The starting design is a nanobody that sits against a bacterial phosphotransferase system enzyme IIB component from Bacillota, covering a helix and the loops beside it.

Target sequence: MSIVFSRIDDRLIHGQVVTTWANMHRIEQIIILNDKVAGDKTQKNILKMSAPQGIKVQAFPVEKFGEIIKKNEITRRTMLLFTTSVDVLRAVDAGIPIDALNIGGMRFQEGRQRLSKALAVTEEEKQAFQKLLDGGLNITIQMVPNDEKVNLKEVIQ

Starting nanobody: EVQLVESGGGLVQPGGSLRLSCAASGRTSSIYYMAWYRQAPGKGRELVAGILHTGKTGYADSVKGRFTISRDNAKNTLYLQMNSLRPEDTAVYYCVAVLPPDGSLDIFFPNPSEYWGQGTLVTVSS

Folding the sequences together gives this model.
Amino acid sequence: MSIVFSRIDDRLIHGQVVTTWANMHRIEQIIILNDKVAGDKTQKNILKMSAPQGIKVQAFPVEKFGEIIKKNEITRRTMLLFTTSVDVLRAVDAGIPIDALNIGGMRFQEGRQRLSKALAVTEEEKQAFQKLLDGGLNITIQMVPNDEKVNLKEVIQ
Amino acid sequence: EVQLVESGGGLVQPGGSLRLSCAASGRTSSIYYMAWYRQAPGKGRELVAGILHTGKTGYADSVKGRFTISRDNAKNTLYLQMNSLRPEDTAVYYCVAVLPPDGSLDIFFPNPSEYWGQGTLVTVSS
Repeated sequence: MSIVFSRIDDRLIHGQVVTTWANMHRIEQIIILNDKVAGDKTQKNILKMSAPQGIKVQAFPVEKFGEIIKKNEITRRTMLLFTTSVDVLRAVDAGIPIDALNIGGMRFQEGRQRLSKALAVTEEEKQAFQKLLDGGLNITIQMVPNDEKVNLKEVIQ
Repeated sequence: EVQLVESGGGLVQPGGSLRLSCAASGRTSSIYYMAWYRQAPGKGRELVAGILHTGKTGYADSVKGRFTISRDNAKNTLYLQMNSLRPEDTAVYYCVAVLPPDGSLDIFFPNPSEYWGQGTLVTVSS
């Protein structure tokens, strides 16, 4: 029950990408795990106001969400959304169940190195990905469901 | 870049009304979200009302039913209609515009650009 999809996307919630993935997985809520977003009232309000009809959107600090799910049953079909692999590693370490990870977007920007045309990471993010892979997590790069899946272990060298 | 200039503040009696205006200039077509914040003496800034580029609005509980946010796209002006004013509404009111880093309206990022006006004082007192 009921964490059914986990994704990294720098852009968090944008356009038809959210609608496409949410419909495919019959998502009822999106949980953004990001300390900075969770602590910013303006960003939280914008995300709440931007939520697709019929989908509840919330943001939590990573470890706080881990505490919440130990005490409370999640009954809604839930998508987890992250901006960095570092936070995914924190979530796994906090006991949040993540069976597979989709990478939708990690853009090139200062401090990130390009690993492929679709993926850029900091050194810290690269190390977090390597730890997740060593732990057996299946990680694929796929912007939209119709795109070819690219396995991260083939790119990260 | 966006520049924001607030106006319409002043002294008003309890139960009265004011309309605040915020004129926006610059890259106004890229504005994703506009809002009014306020700061009472000795307190932090708090959100009052916000409006998305889609026209969807949201309000703080303390002002629901009394305040109305609106935007005139032709004039690039944000408004706050404040009715049934109370002494607790006394504050400096700030206009805020939020833009994605790359200016795209289809994209929202965790660290968007925020532009603030200088503020306009509203005093509600007998």

Numbering is sequential along each chain, not an antibody scheme. The binder's Y32 and Y33 (CDR1), L52 and K56 (CDR2), and framework Y37 and L47 meet the target helix between T42 and M49. CDR3 also lies on this helix and reaches target R11, L12, K36 and R107. All structures and effects on binding here come from computation, not experiment. Each mutant is made from the best design so far, the incumbent, and compared with it.

The binder is altered by E114I in CDR3, and its predicted grip tightens. The glutamate sits near target D40, a like charge, whereas isoleucine only grazes that residue. Relief of repulsion is the likely benefit, and this mutant becomes the incumbent.

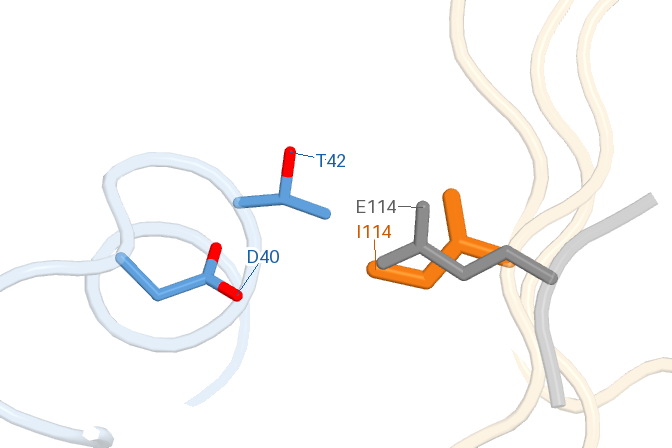
E114I beside target D40 and T42, with the old side chain gray, the new one orange and target residues blue. These views use one predicted model apiece and draw its polar contacts as dashes; the discussion ignores those that don't recur across predictions.

With F109Y in CDR3, predicted affinity worsens. In the incumbent's model, F109 only brushes target R11 and Q43, and tyrosine keeps just the light touch on Q43. The added hydroxyl appears to find no partner in this arrangement, and F109 stays.

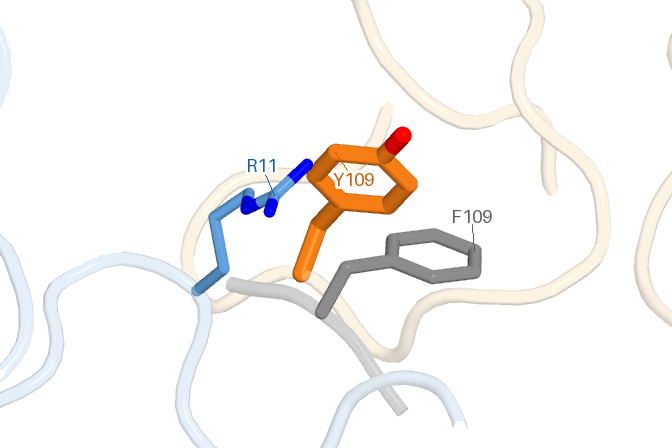
F109Y beside target R11.

The CDR3 mutant D106Q+I107K+P110Y is predicted to reduce affinity sharply. In the incumbent, D106 rests on target H14, I107 on target I13 and S50, and P110 on target D10, R11 and L12. The mutant cannot be placed reliably, so contacts cannot say which mutation hurts. All are dropped.

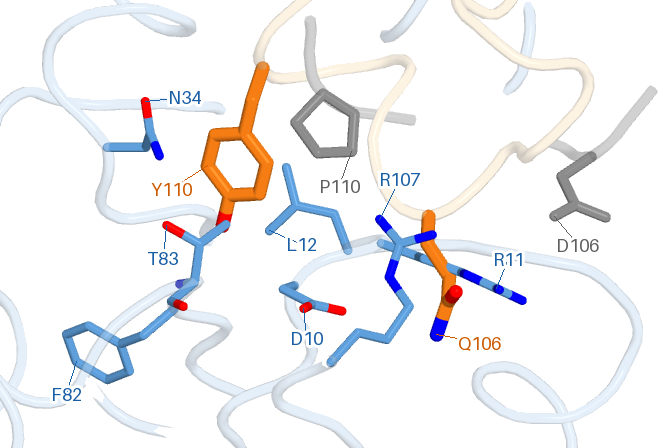
P110Y and D106Q laid onto the earlier design's pose, near target D10, R11, L12 and R107.

Consider F108Y+P112V in CDR3, which greatly improves modelled binding. F108 lies against target L12, V37, Q43, I46 and L47, with a backbone hydrogen bond to I13; Y108 instead meets target D10, R11 and R107, a charged patch that plausibly suits a more polar ring. V112 keeps the proline's contact with target Q43.

Binder F109 takes over target L12 from binder P110 and forms a backbone hydrogen bond with target D10, while the backbone of framework R45 bonds to target K41. The loop seems to have reseated, though neither mutation can be credited alone. Both enter the incumbent.

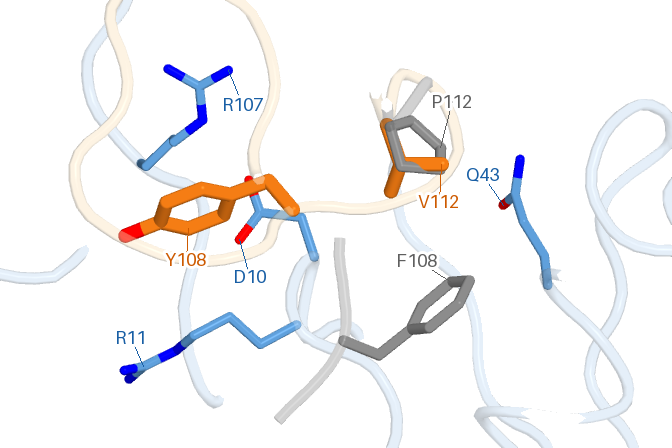
F108Y+P112V near target D10, R11, Q43 and R107, with the old binder laid onto the new pose.

Put simply, V98F+P101Q+N111T in CDR3 is expected to make the binder stick far less tightly. V98 rests on target I46, while binder P101 and N111 skim target R107 and K36, respectively. A ring at 98 might crowd the helix, but there is no dependable pose to confirm it. The incumbent stands.

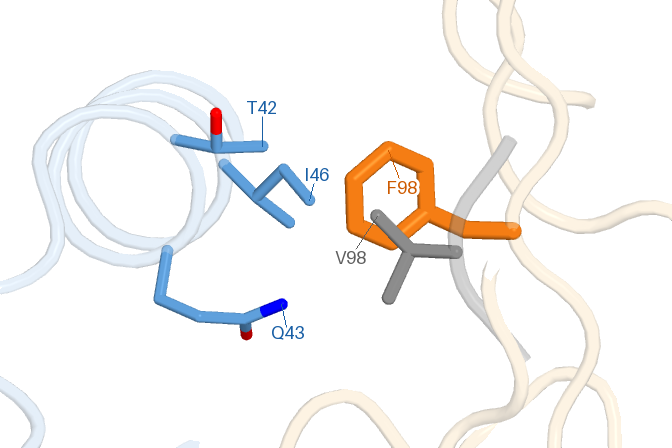
V98F beside target T42, Q43 and I46.

When L52H+I107M is introduced, predicted binding is much weaker, and the pair is discarded. L52 makes a hydrophobic contact with target M49, and I107 hardly reaches target R11. Polar histidine may suit the methionine poorly, though the mutant's placement is too uncertain to tell.

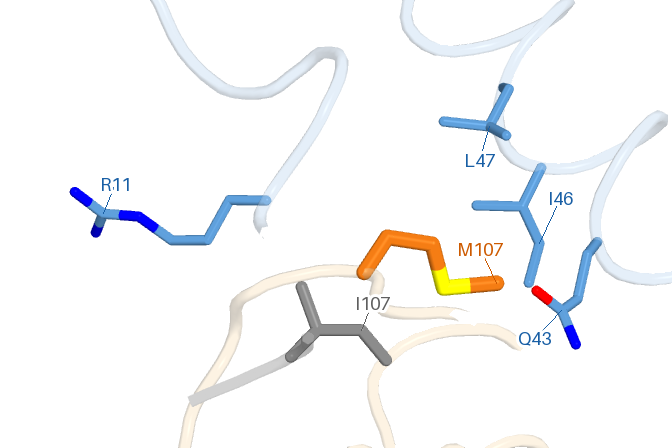
I107M laid onto the earlier design's pose, near target R11, Q43, I46 and L47.

Altering the binder by Y33F+I107L+P110S loosens its computed grip considerably. F33 keeps the tyrosine's contacts with target T42, I46 and M49, and binder L107 and F109 gain target I46. However, P110 packs against target N34 and K36 and bonds through its backbone to Q43, whereas serine merely skims target K36 and Q109. That loss is the likeliest cause, and nothing is kept.

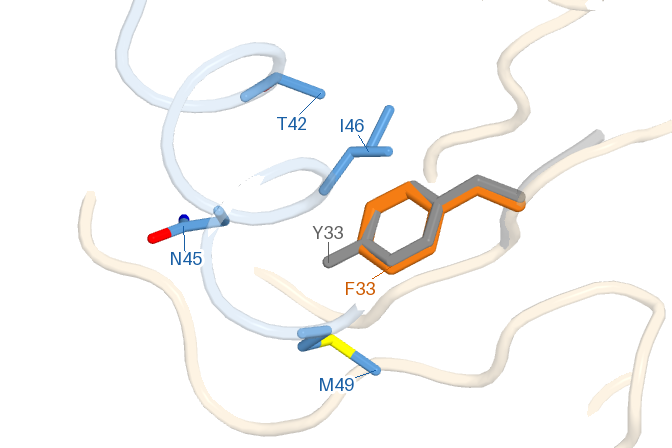
Y33F beside target T42, N45, I46 and M49.

With Y108L, predicted affinity falls. Leucine holds target D10 but gives up R11 and R107, and a new salt bridge from binder D106 to target R107 does not make up the difference. A broad aromatic face probably serves the arginines better, and Y108 remains.

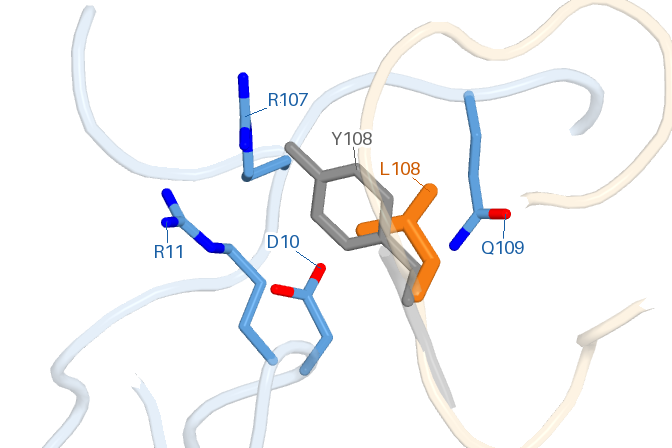
Y108L beside target D10, R11, R107 and Q109.

The L52V+F109L mutant is strongly affinity-reducing in the prediction. It shortens the side chain on target M49 and removes the ring now lodged among target R11, L12, Q43 and L47. Both sites may be underfilled, but no trustworthy pose emerges. The incumbent is unchanged.

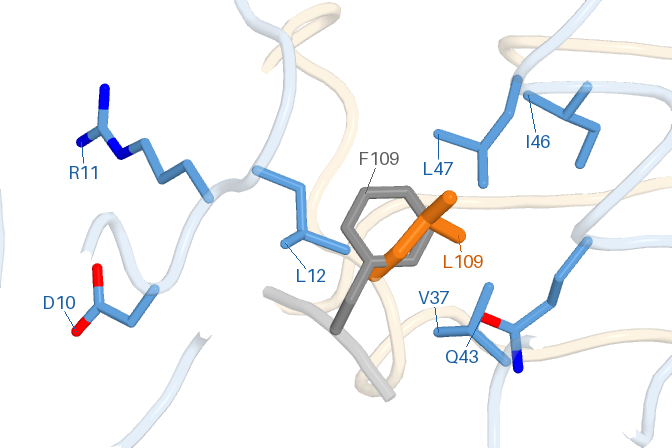
F109L among target D10, R11, L12, V37, Q43, I46 and L47.

Consider T57I in CDR2, which leaves modelled binding about the same. Either side chain only grazes target M49, suggesting a peripheral position. Binder Y37 loses its hydrogen bond to target T42 at no evident cost. T57 is retained.

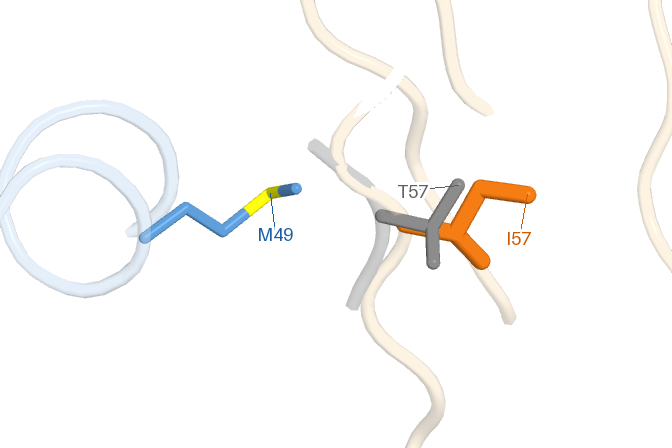
T57I beside target M49.

L52W+P101L is predicted to make the binder hold far less tightly. Tryptophan reaches target I46 as well as M49, while L101 loses the proline's faint contact with target R107. Binder Y33 and Y37 lose their interactions with target T42, and binder F109 its backbone bond to target D10. The bulky indole may displace its neighbours, though its effect is not isolated. Neither mutation is kept.

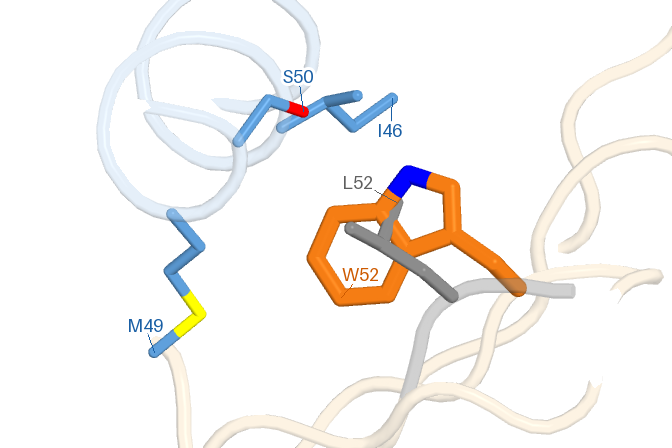
L52W beside target I46, M49 and S50.

When G50D+D106E is introduced, computed binding is essentially unchanged. D50 in CDR2 presses more closely on target M49 than glycine does, and E106 preserves the salt bridge to target R11. Binder Y33 and Y37 again lose their hold on target T42, perhaps offsetting any gain. The incumbent stays.

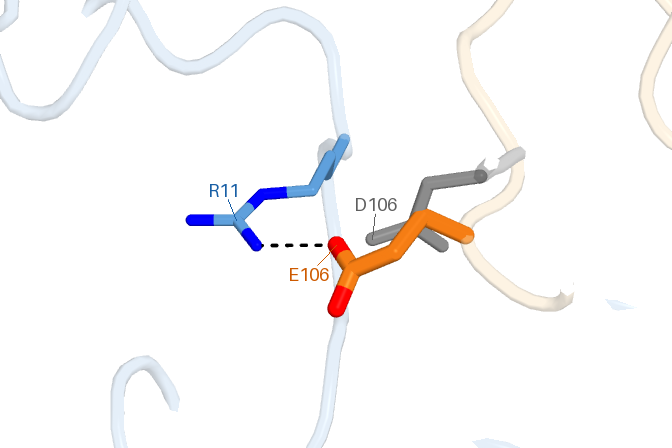
D106E beside target R11.

The binder is altered by I107L+F109W+P110D, and its predicted grip is much looser. L107 makes only glancing contacts. W109 adds target I46 but trades the backbone pairing with target D10 for a bond to the R11 backbone. D110 leaves target N34, K36 and Q43 for a salt bridge with target R107 and a hydrogen bond to target Q109. These new polar contacts apparently cannot replace the old fit, and the mutant is dropped.

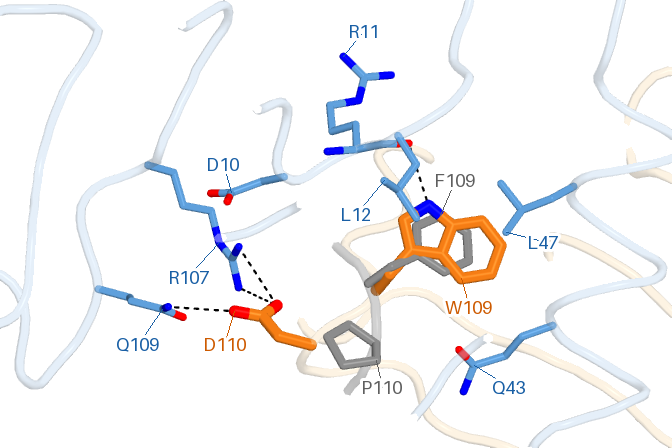
F109W and P110D near target D10, R11, Q43, R107 and Q109.

With V98I, modelled affinity worsens. Isoleucine keeps target I46 and adds T42. Binder Y37 and W116 also settle against that threonine, but its packing with binder Y33 and hydrogen bond with Y37 disappear. Even one extra carbon seems to disturb a snug site, so V98 stays.

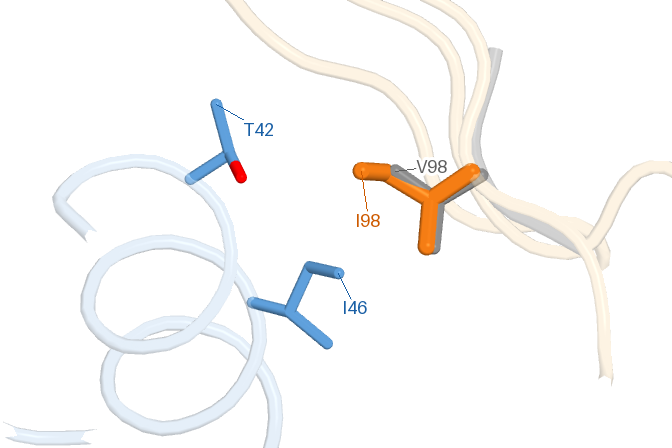
V98I beside target T42 and I46.

The D106E+I107L+F109Y mutant is predicted to enhance affinity and becomes the incumbent. E106 lies against target R11 without the former salt bridge, L107 settles on target I46, and binder P101 closes on target R107. Y109 keeps the phenylalanine's contacts, including the backbone bond to target D10, and adds target V37. F109Y alone is unfavorable in the earlier loop arrangement, so either its new surroundings or its companion mutations may explain the difference.

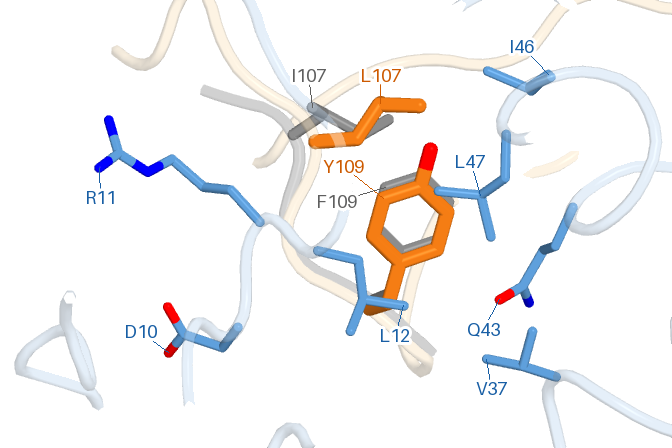
F109Y and I107L near target D10, R11, L12, V37 and I46.

Consider T57L+Y109L+P110H, which greatly worsens predicted binding. Position 57 still only brushes target M49. L109 loses target R11, V37 and the backbone bond to D10. H110 bonds to target D10 and K36 but lacks the proline's bond to target Q43, and binder P101 and E106 lose their packing on the target's arginines. The loop appears less well seated, and the incumbent stands.

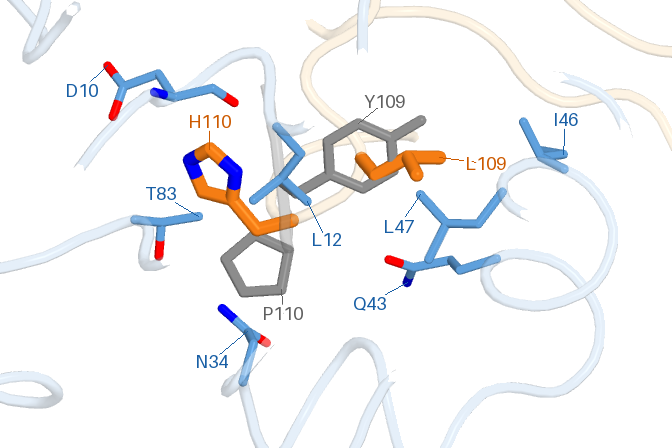
Y109L and P110H near target D10, L12, N34, Q43 and L47.

Put simply, Y109W+P110S+I114E is expected to make the binder stick much less tightly. Tryptophan again exchanges the target D10 backbone bond for one to R11, serine only skims target K36 and Q109, and E114 puts a negative charge back beside target D40. Binder P101 and L107 also lose their packing on target R107 and I46. Any of the three mutations could contribute, and none is kept.

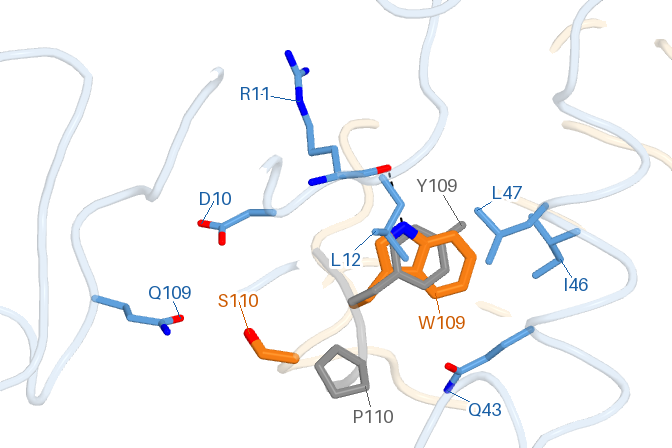
Y109W and P110S near target D10, R11, L12, Q43 and Q109.

The best design overall carries D106E+I107L+F108Y+F109Y+P112V+E114I. Its predicted binding is far better than that of the start, and its interface is modelled with confidence.

Final nanobody: EVQLVESGGGLVQPGGSLRLSCAASGRTSSIYYMAWYRQAPGKGRELVAGILHTGKTGYADSVKGRFTISRDNAKNTLYLQMNSLRPEDTAVYYCVAVLPPDGSLELYYPNVSIYWGQGTLVTVSS

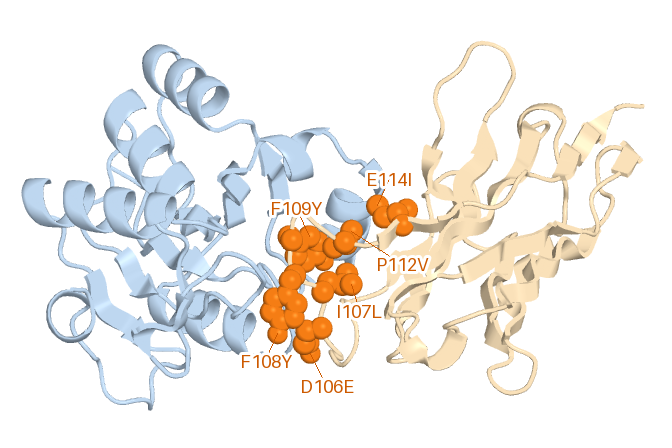
The final complex, with the target pale blue, the binder pale orange and side chains that differ from the start as orange spheres.

The predictions favor a CDR3 that bridges the target's helix and its D10–L12 loop. Binder position 108 does best with tyrosine against target D10, R11 and R107. Position 109 suits phenylalanine or, in the reseated loop, tyrosine, tucked against target L12, Q43 and L47 with its backbone paired to D10. Proline at 110 probably holds this shape. Along the helix, the favored binder has aliphatic side chains: V98 and L107 on target I46, L52 on target M49, V112 on target Q43 and I114 on target T42. Binder Y33 and K56 add further cover over target M49.

The predictions argue against a negative charge at binder position 114, leucine at 108 and extra bulk at 98. Every mutant that replaces L52 or P110, or puts leucine or tryptophan at 109, fares far worse, although those mutations always come with others. An added contact or salt bridge is not enough reason to keep a mutation that disturbs the existing fit.